# Nanobody substitutions against YciH

YciH is a bacterial stress response protein that inhibits translation initiation. The site addressed here spans a helix rich in charged residues, the end of another helix, two strand residues and the adjoining loops.

Target sequence: MASRTVYSTAHGRICPRCGWPDANCQCSSNRPANEPLPSRIVAKLRMEKKGRGGKMVTVIDGLPRNDEFLKELAHELKRSCGTGGTVIGGGIELRGDLRDRLREVLAQKGFTVKG

Starting nanobody (VHH): QVQLQESGGGLVMTGGSLRLSCAVSGRTSDIIFMAWFRQAPGKEREFVSGMRWGTGSTYSADSVKDRFTISRDKTKNTVYLQMNSLKPEDTAVYYCAARTKYTGRPLDSEEVYGYWGQGTQVTVSS

Computed backbone of the complex, before any changes:
Amino acid sequence: MASRTVYSTAHGRICPRCGWPDANCQCSSNRPANEPLPSRIVAKLRMEKKGRGGKMVTVIDGLPRNDEFLKELAHELKRSCGTGGTVIGGGIELRGDLRDRLREVLAQKGFTVKG
Amino acid sequence: QVQLQESGGGLVMTGGSLRLSCAVSGRTSDIIFMAWFRQAPGKEREFVSGMRWGTGSTYSADSVKDRFTISRDKTKNTVYLQMNSLKPEDTAVYYCAARTKYTGRPLDSEEVYGYWGQGTQVTVSS
């Protein structure tokens, strides 16, 4: 959508990364450590086997490289799925085959889920 | 399934204080962000203050940031808006709203809030 509210009613556009008005935001340097979140967040699911023992992990890939977002989401998904996991660059790994569960949970949280 | 109920509105003199409450029930673990909006007569609804549920980080419109404070009581699932140094232009219906979906859309965009209370009237007399 290209239309825009030129203002929030009180302080203009809000920076999607930090949540502050764009006029007060200092996030917009070249290639910052944290990507802004897009309006629609896509999550790509796939399975991997880790190590020679072949332990199954479910990988959620294609996520914005935004540290606060990834940490919050990983915490919530580990709680929701009852498993361990870790943040990887642009993604999250969760132990086990959780594709069906994650499709449901992520869709409920507003993600577009592929895989 | 989140339900929100505001209370605490009323009539107050310029310079006075008022504390609004928003009782939150239902699937409260799904909440990502809570916000207060207000709508003055003849004006569009505007963002007032909000709180990121997980971290407790707060955000406020510039016009109120030194006078209004959003907070919560984790044990009661209640969100508050403490309003100090009230002015006639703060007269409005105040709404509590909740967001449960992850998005990069602006925090002050009402369309990303899926749950709303019925509103409570605040009137600041000169």

Residues are numbered sequentially along each chain, not by an antibody scheme. All structures and binding outcomes here come from computation, not measurement.

Initially, CDR3 makes the contacts. Binder K101 hydrogen-bonds to the backbone of target Q108, and binder Y102 rests against target F69, L73, K109 and F111. Binder T103, G104 and R105 meet the target loop at P38 and S39. Each round is compared with the parent, the best design up to that point.

## The CDR2 and CDR3 surfaces

In round 1, Y59K and R105Y may make the binder less potent than the parent, according to the prediction. Position 59 in CDR2 has no lasting target contact with either side chain, while Y105 in CDR3 leans on target S39 as the arginine does. The pose moves, but these contacts do not explain the decline. The parent is kept.

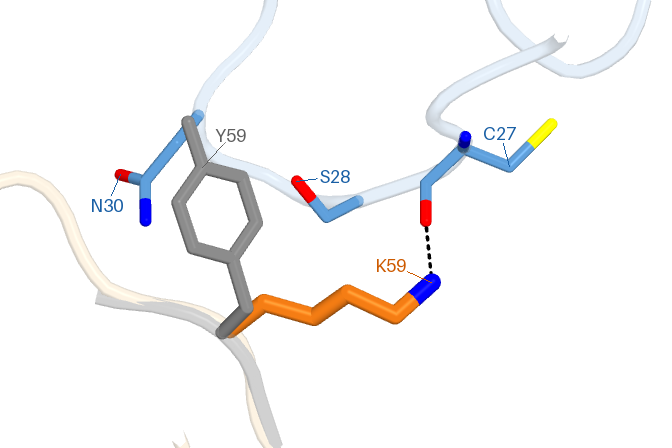
Y59K near target C27, S28 and N30, with the old binder overlaid on the new pose (old side chain gray, new one orange, target residues blue). These views use one predicted model apiece and draw its polar contacts as dashes; the text follows the consensus of the predictions, so the two can differ.

In round 2, the sequence containing G54I and S109D is predicted to bind more tightly. I54 gives CDR2 a side chain that lies against target E72 and H75, where glycine makes no stable contact. The pose shifts, and binder T55 gains packing and a hydrogen bond with E72. Position 109 in CDR3 stays off the target. Added cover on the helix is a plausible cause, though the substitutions are not tried separately. Both carry forward.

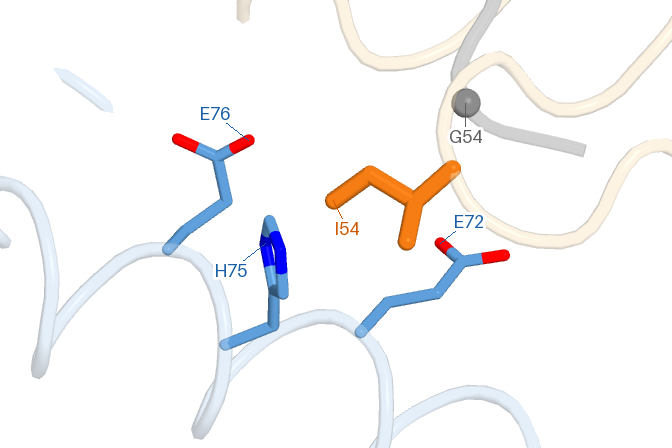
G54I with target E72, H75 and E76.

If the binder takes on T103L in round 3, its engagement is expected to be severely impaired. In the parent, this CDR3 threonine hydrogen-bonds to the backbone of target S39. Leucine is larger and has no hydroxyl to make that bond, which may be why no reliable pose emerges. T103 stays.

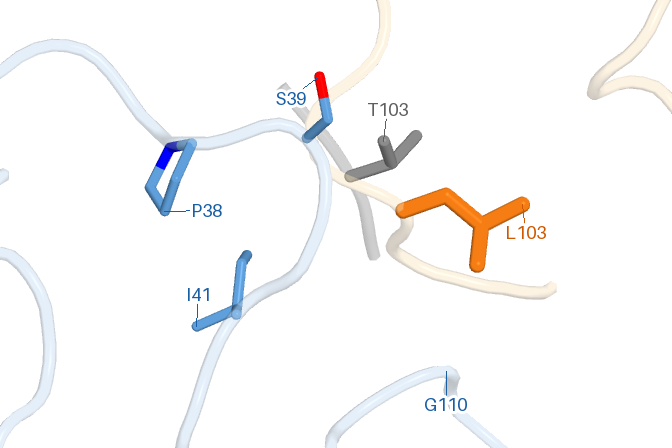
T103L overlaid on the parent's pose, with target P38, S39, I41 and G110.

## CDR1, CDR2 and the charged helix

Round 4 introduces S29D and D108S, which the model suggests make the binder more potent. Serine 29 in CDR1 bonds to target R79 through its backbone alone. Aspartate keeps that bond and adds packing and a salt bridge, a natural match for arginine. Position 108 in CDR3 has no persistent contact either way. The salt bridge may outweigh the loss of binder T55's contacts with target E72 as the pose shifts, but the gain belongs to the pair. This becomes the parent, in which binder T55, S57 and Y59 all hydrogen-bond to target E68.

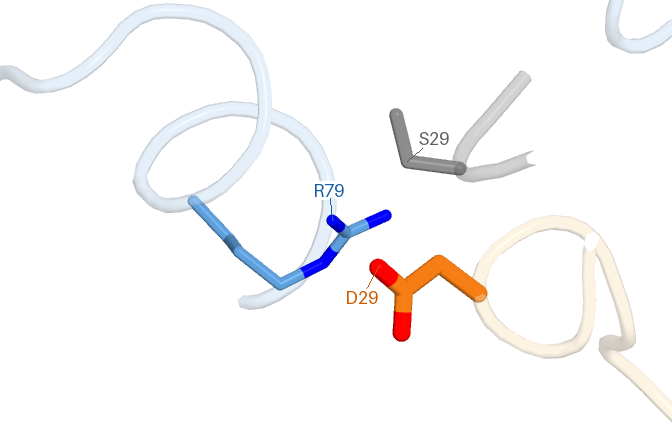
S29D with target R79.

The round 5 sequence, containing S57Q, is computed to bind more loosely. Glutamine fails to keep this CDR2 serine's hydrogen bond to target E68. The pose moves, binder T55 also loses its bond to E68, and binder Y59 settles against target I14. Glutamine can donate hydrogen bonds too, so its length is the likelier problem. S57 is retained.

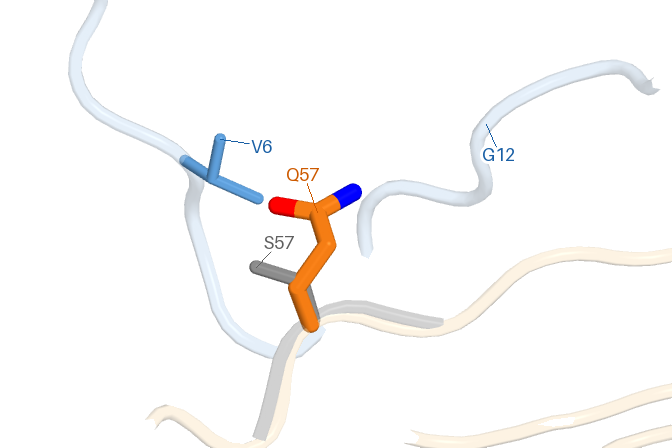
S57Q near target V6 and G12, with the old binder overlaid on the new pose.

With T55I and S108T in round 6, predicted engagement is badly impaired. The model finds no dependable placement for the binder. Isoleucine removes the CDR2 hydroxyl that bonds to target E68, while S108 in CDR3 has no regular contact to lose. That points toward T55I without isolating it. Neither is kept.

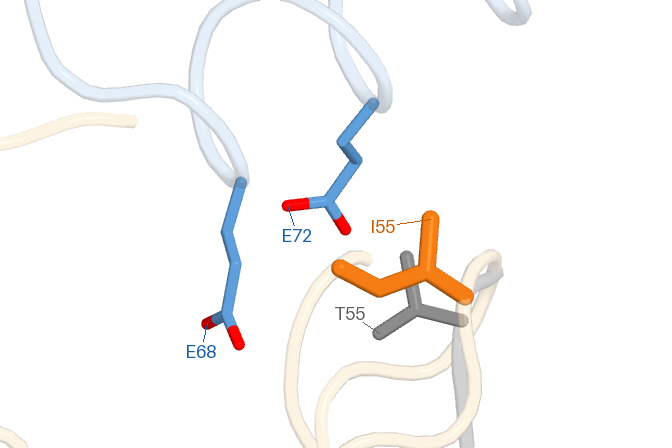
T55I with target E68 and E72.

## CDR3 at the target loop

In round 7, T103H is predicted to leave the binder far less potent. Again there is no trustworthy pose. Histidine can form hydrogen bonds, but its ring probably cannot reach the backbone of target S39 from the same position as threonine's hydroxyl. Together with the leucine result, this suggests a need for a small polar side chain. The parent stands.

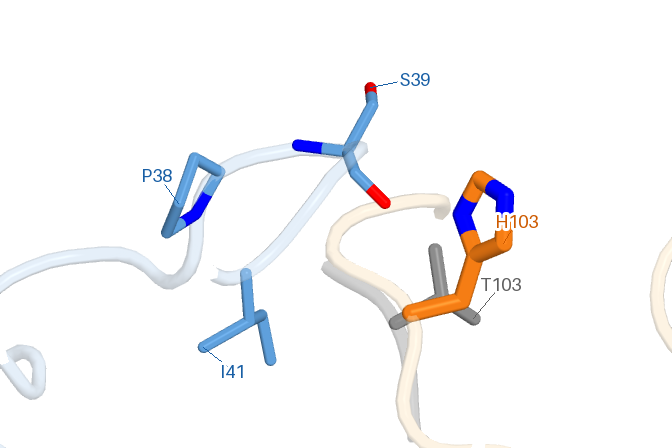
T103H overlaid on the parent's pose, with target P38, S39 and I41.

The sequence containing Y59V and G104Q in round 8 binds much more loosely in the model. Valine cannot supply Y59's hydrogen bond from CDR2 to target E68. G104 bonds backbone to backbone with target P38, a close approach that a glutamine side chain could obstruct. Either might account for the lack of a credible pose, and both are dropped.

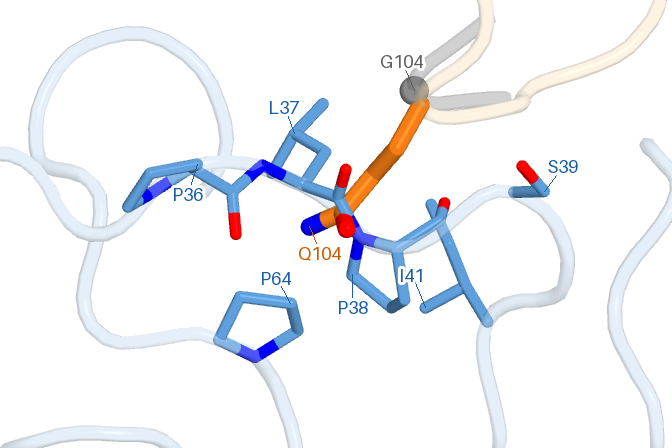
G104Q overlaid on the parent's pose, with target P36, L37, P38, S39, I41 and P64.

## Along the helix face

If the binder takes on I32N and I54H in round 9, its engagement is expected to weaken. Position 32 in CDR1 only grazes the target, at E72 before and E76 after. In CDR2, I54 spans target E72, H75 and E76, whereas histidine contacts just E76, adding a hydrogen bond there. In the shifted pose, binder R52 gains a salt bridge to target E68, and binder Y102 gains packing and a hydrogen bond with E76. However, binder D29 stops packing against target R79 and binder T55 loses its bond to E68. The new contacts apparently do not make up for those lost, and the parent remains.

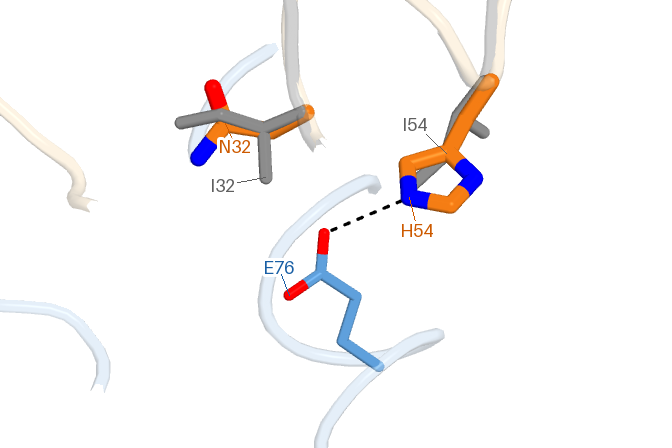
I54H and I32N with target E76, the old binder overlaid on the new pose.

Round 10 brings S57R and T100I, which are modelled as making the binder much less potent. No convincing pose is found. Arginine's charge suits target E68, but like glutamine it may be too long to replace serine's hydrogen bond. T100 in CDR3 only brushes target Q108 and K109, and its share of the effect is unknown. Both are discarded.

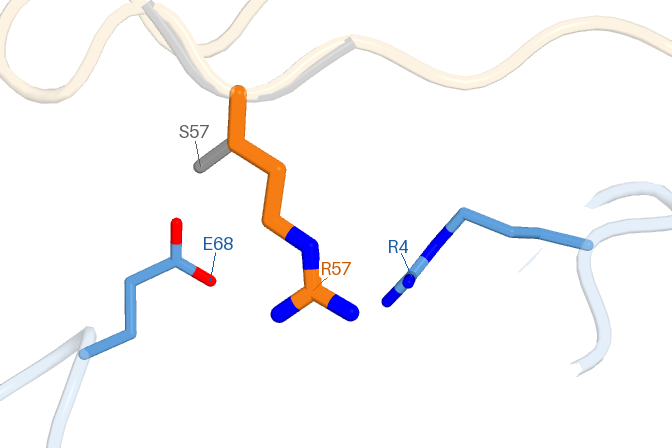
S57R overlaid on the parent's pose, with target R4 and E68.

## CDR3 and its surroundings

In round 11, the sequence containing P106Y is predicted to bind far more loosely. The CDR3 proline makes no sustained contact, while tyrosine reaches target I14 in a shifted pose. Binder R52 gains a hydrogen bond to the backbone of target C18, a salt bridge to E68 and packing on E72. These gains do not explain the drop; proline may be holding the loop in shape. P106 stays.

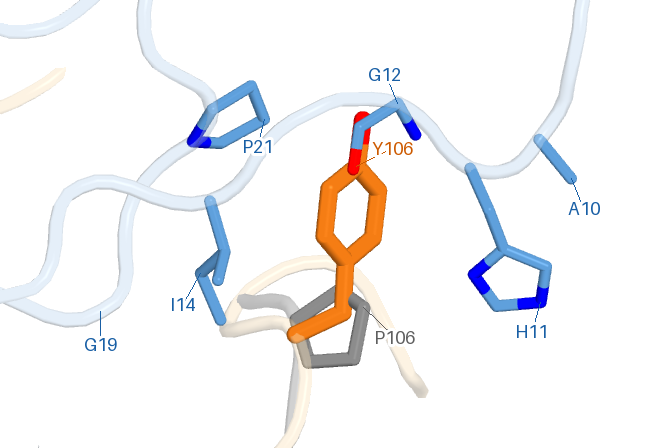
P106Y near target A10, H11, G12, I14, G19 and P21, with the old binder overlaid on the new pose.

With D29F and G104S in round 12, computed engagement is sharply impaired. The binder has no reliable pose. Phenylalanine removes the CDR1 charge that pairs with target R79, and even serine may disturb the backbone approach to target P38. Their effects cannot be separated, and neither carries forward.

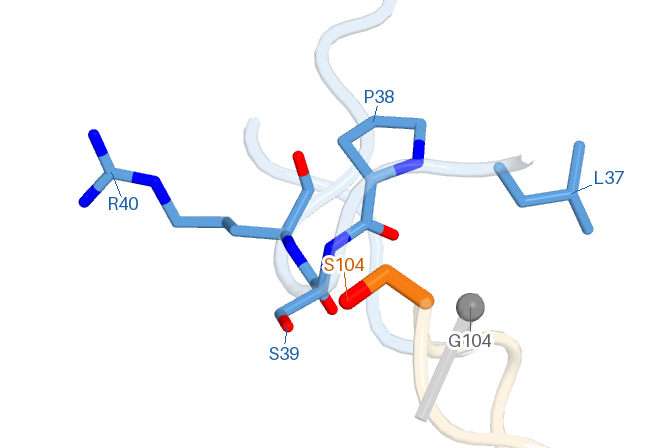
G104S overlaid on the parent's pose, with target L37, P38, S39 and R40.

In round 13, Y102F alone is predicted to make the binder more potent. The CDR3 ring keeps its packing against target F69, L73, K109 and F111 and its backbone bond to K109, and now touches E72 and E76 as well. In CDR2, binder R52 gains packing on target E72, while binder T55 gains packing on K71 and a hydrogen bond to E72. The tyrosine hydroxyl has no target partner in the parent, so removing it probably lets the ring settle better into this largely hydrophobic patch. This is the new parent.

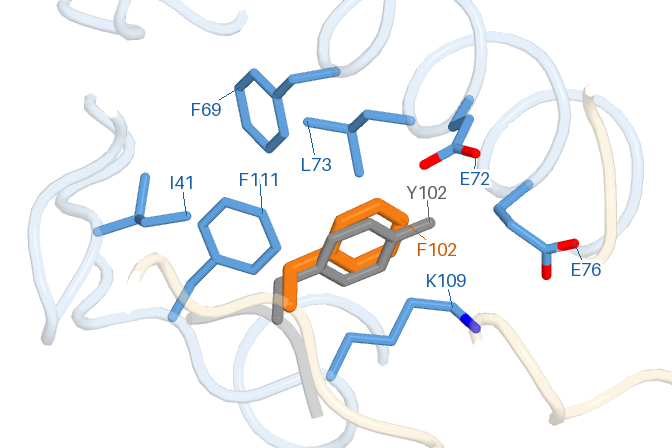
Y102F with target I41, F69, E72, L73, E76, K109 and F111.

The round 14 sequence, containing T55D and F102M, is expected to bind much more loosely. It yields no dependable pose. T55 bonds to target E68 and E72, and aspartate would place a negative charge beside both. Methionine is hydrophobic but flexible, and lacks the flat ring that contacts the F69 and F111 patch. Either could be responsible, and the parent is kept.

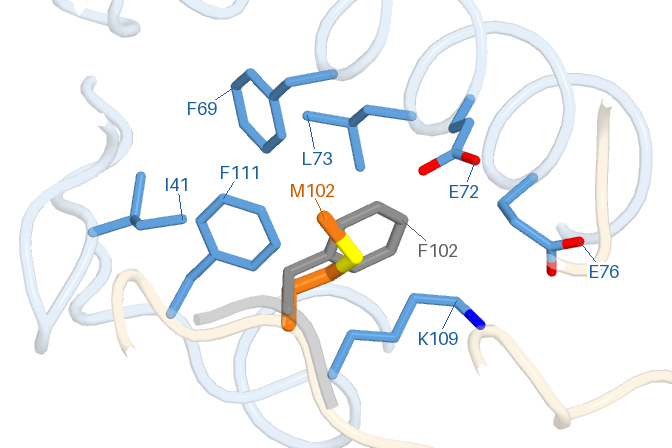
F102M overlaid on the parent's pose, with target I41, F69, E72, L73, E76, K109 and F111.

If the binder takes on G104F in round 15, its predicted engagement is greatly impaired. Phenylalanine packs against target L37, S39, R40, I41 and F69, but the backbone bond moves from target P38 to K109. As the pose shifts, binder R52 trades packing on target E72 for W20, and binder D29 loses its salt bridge and packing with target R79. The ring seems to gain local contact by displacing the rest of the interface. G104 stays.

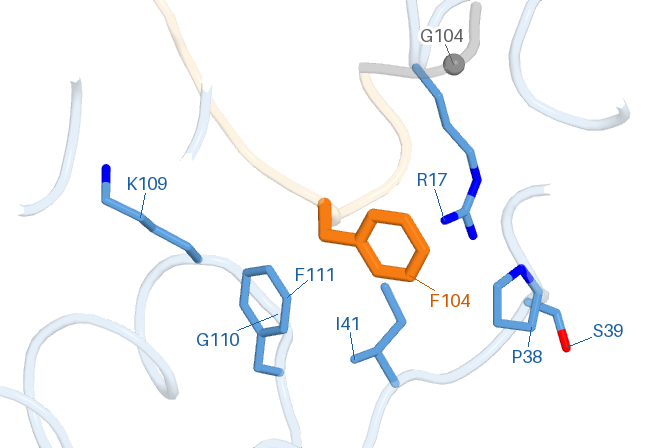
G104F near target R17, P38, S39, I41, K109, G110 and F111, with the old binder overlaid on the new pose.

## What the target favors

The best design is that of round 13, carrying S29D, G54I, Y102F, D108S and S109D. It is predicted to bind far better than the starting nanobody, with a confidently modelled interface.

Final sequence: QVQLQESGGGLVMTGGSLRLSCAVSGRTDDIIFMAWFRQAPGKEREFVSGMRWITGSTYSADSVKDRFTISRDKTKNTVYLQMNSLKPEDTAVYYCAARTKFTGRPLSDEEVYGYWGQGTQVTVSS

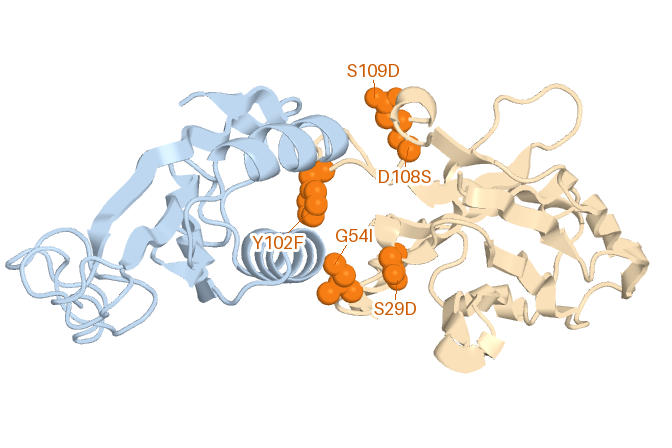
The final complex, with the target pale blue, the binder pale orange and side chains that differ from the start shown as orange spheres.

The predictions favor a CDR3 with phenylalanine at 102, against target F69, L73 and F111, flanked by backbone-directed hydrogen bonds: binder K101 to target Q108, T103 to S39, and G104 to P38. Threonine at 103, glycine at 104 and the noncontacting proline at 106 each fare much better than the larger residues tried.

Along the charged helix, the predictions favor hydroxyls at binder 55, 57 and 59 around target E68, with a short side chain at 57. The best design also has binder I54 across target E72, H75 and E76, binder R52 paired with E72, and binder D29 and D30 paired with R79, though much of this support comes from paired substitutions or contacts alone. The changes to avoid are those that strip these polar partners, put an acid beside the target's glutamates, or add bulk that pulls the binder out of this pose.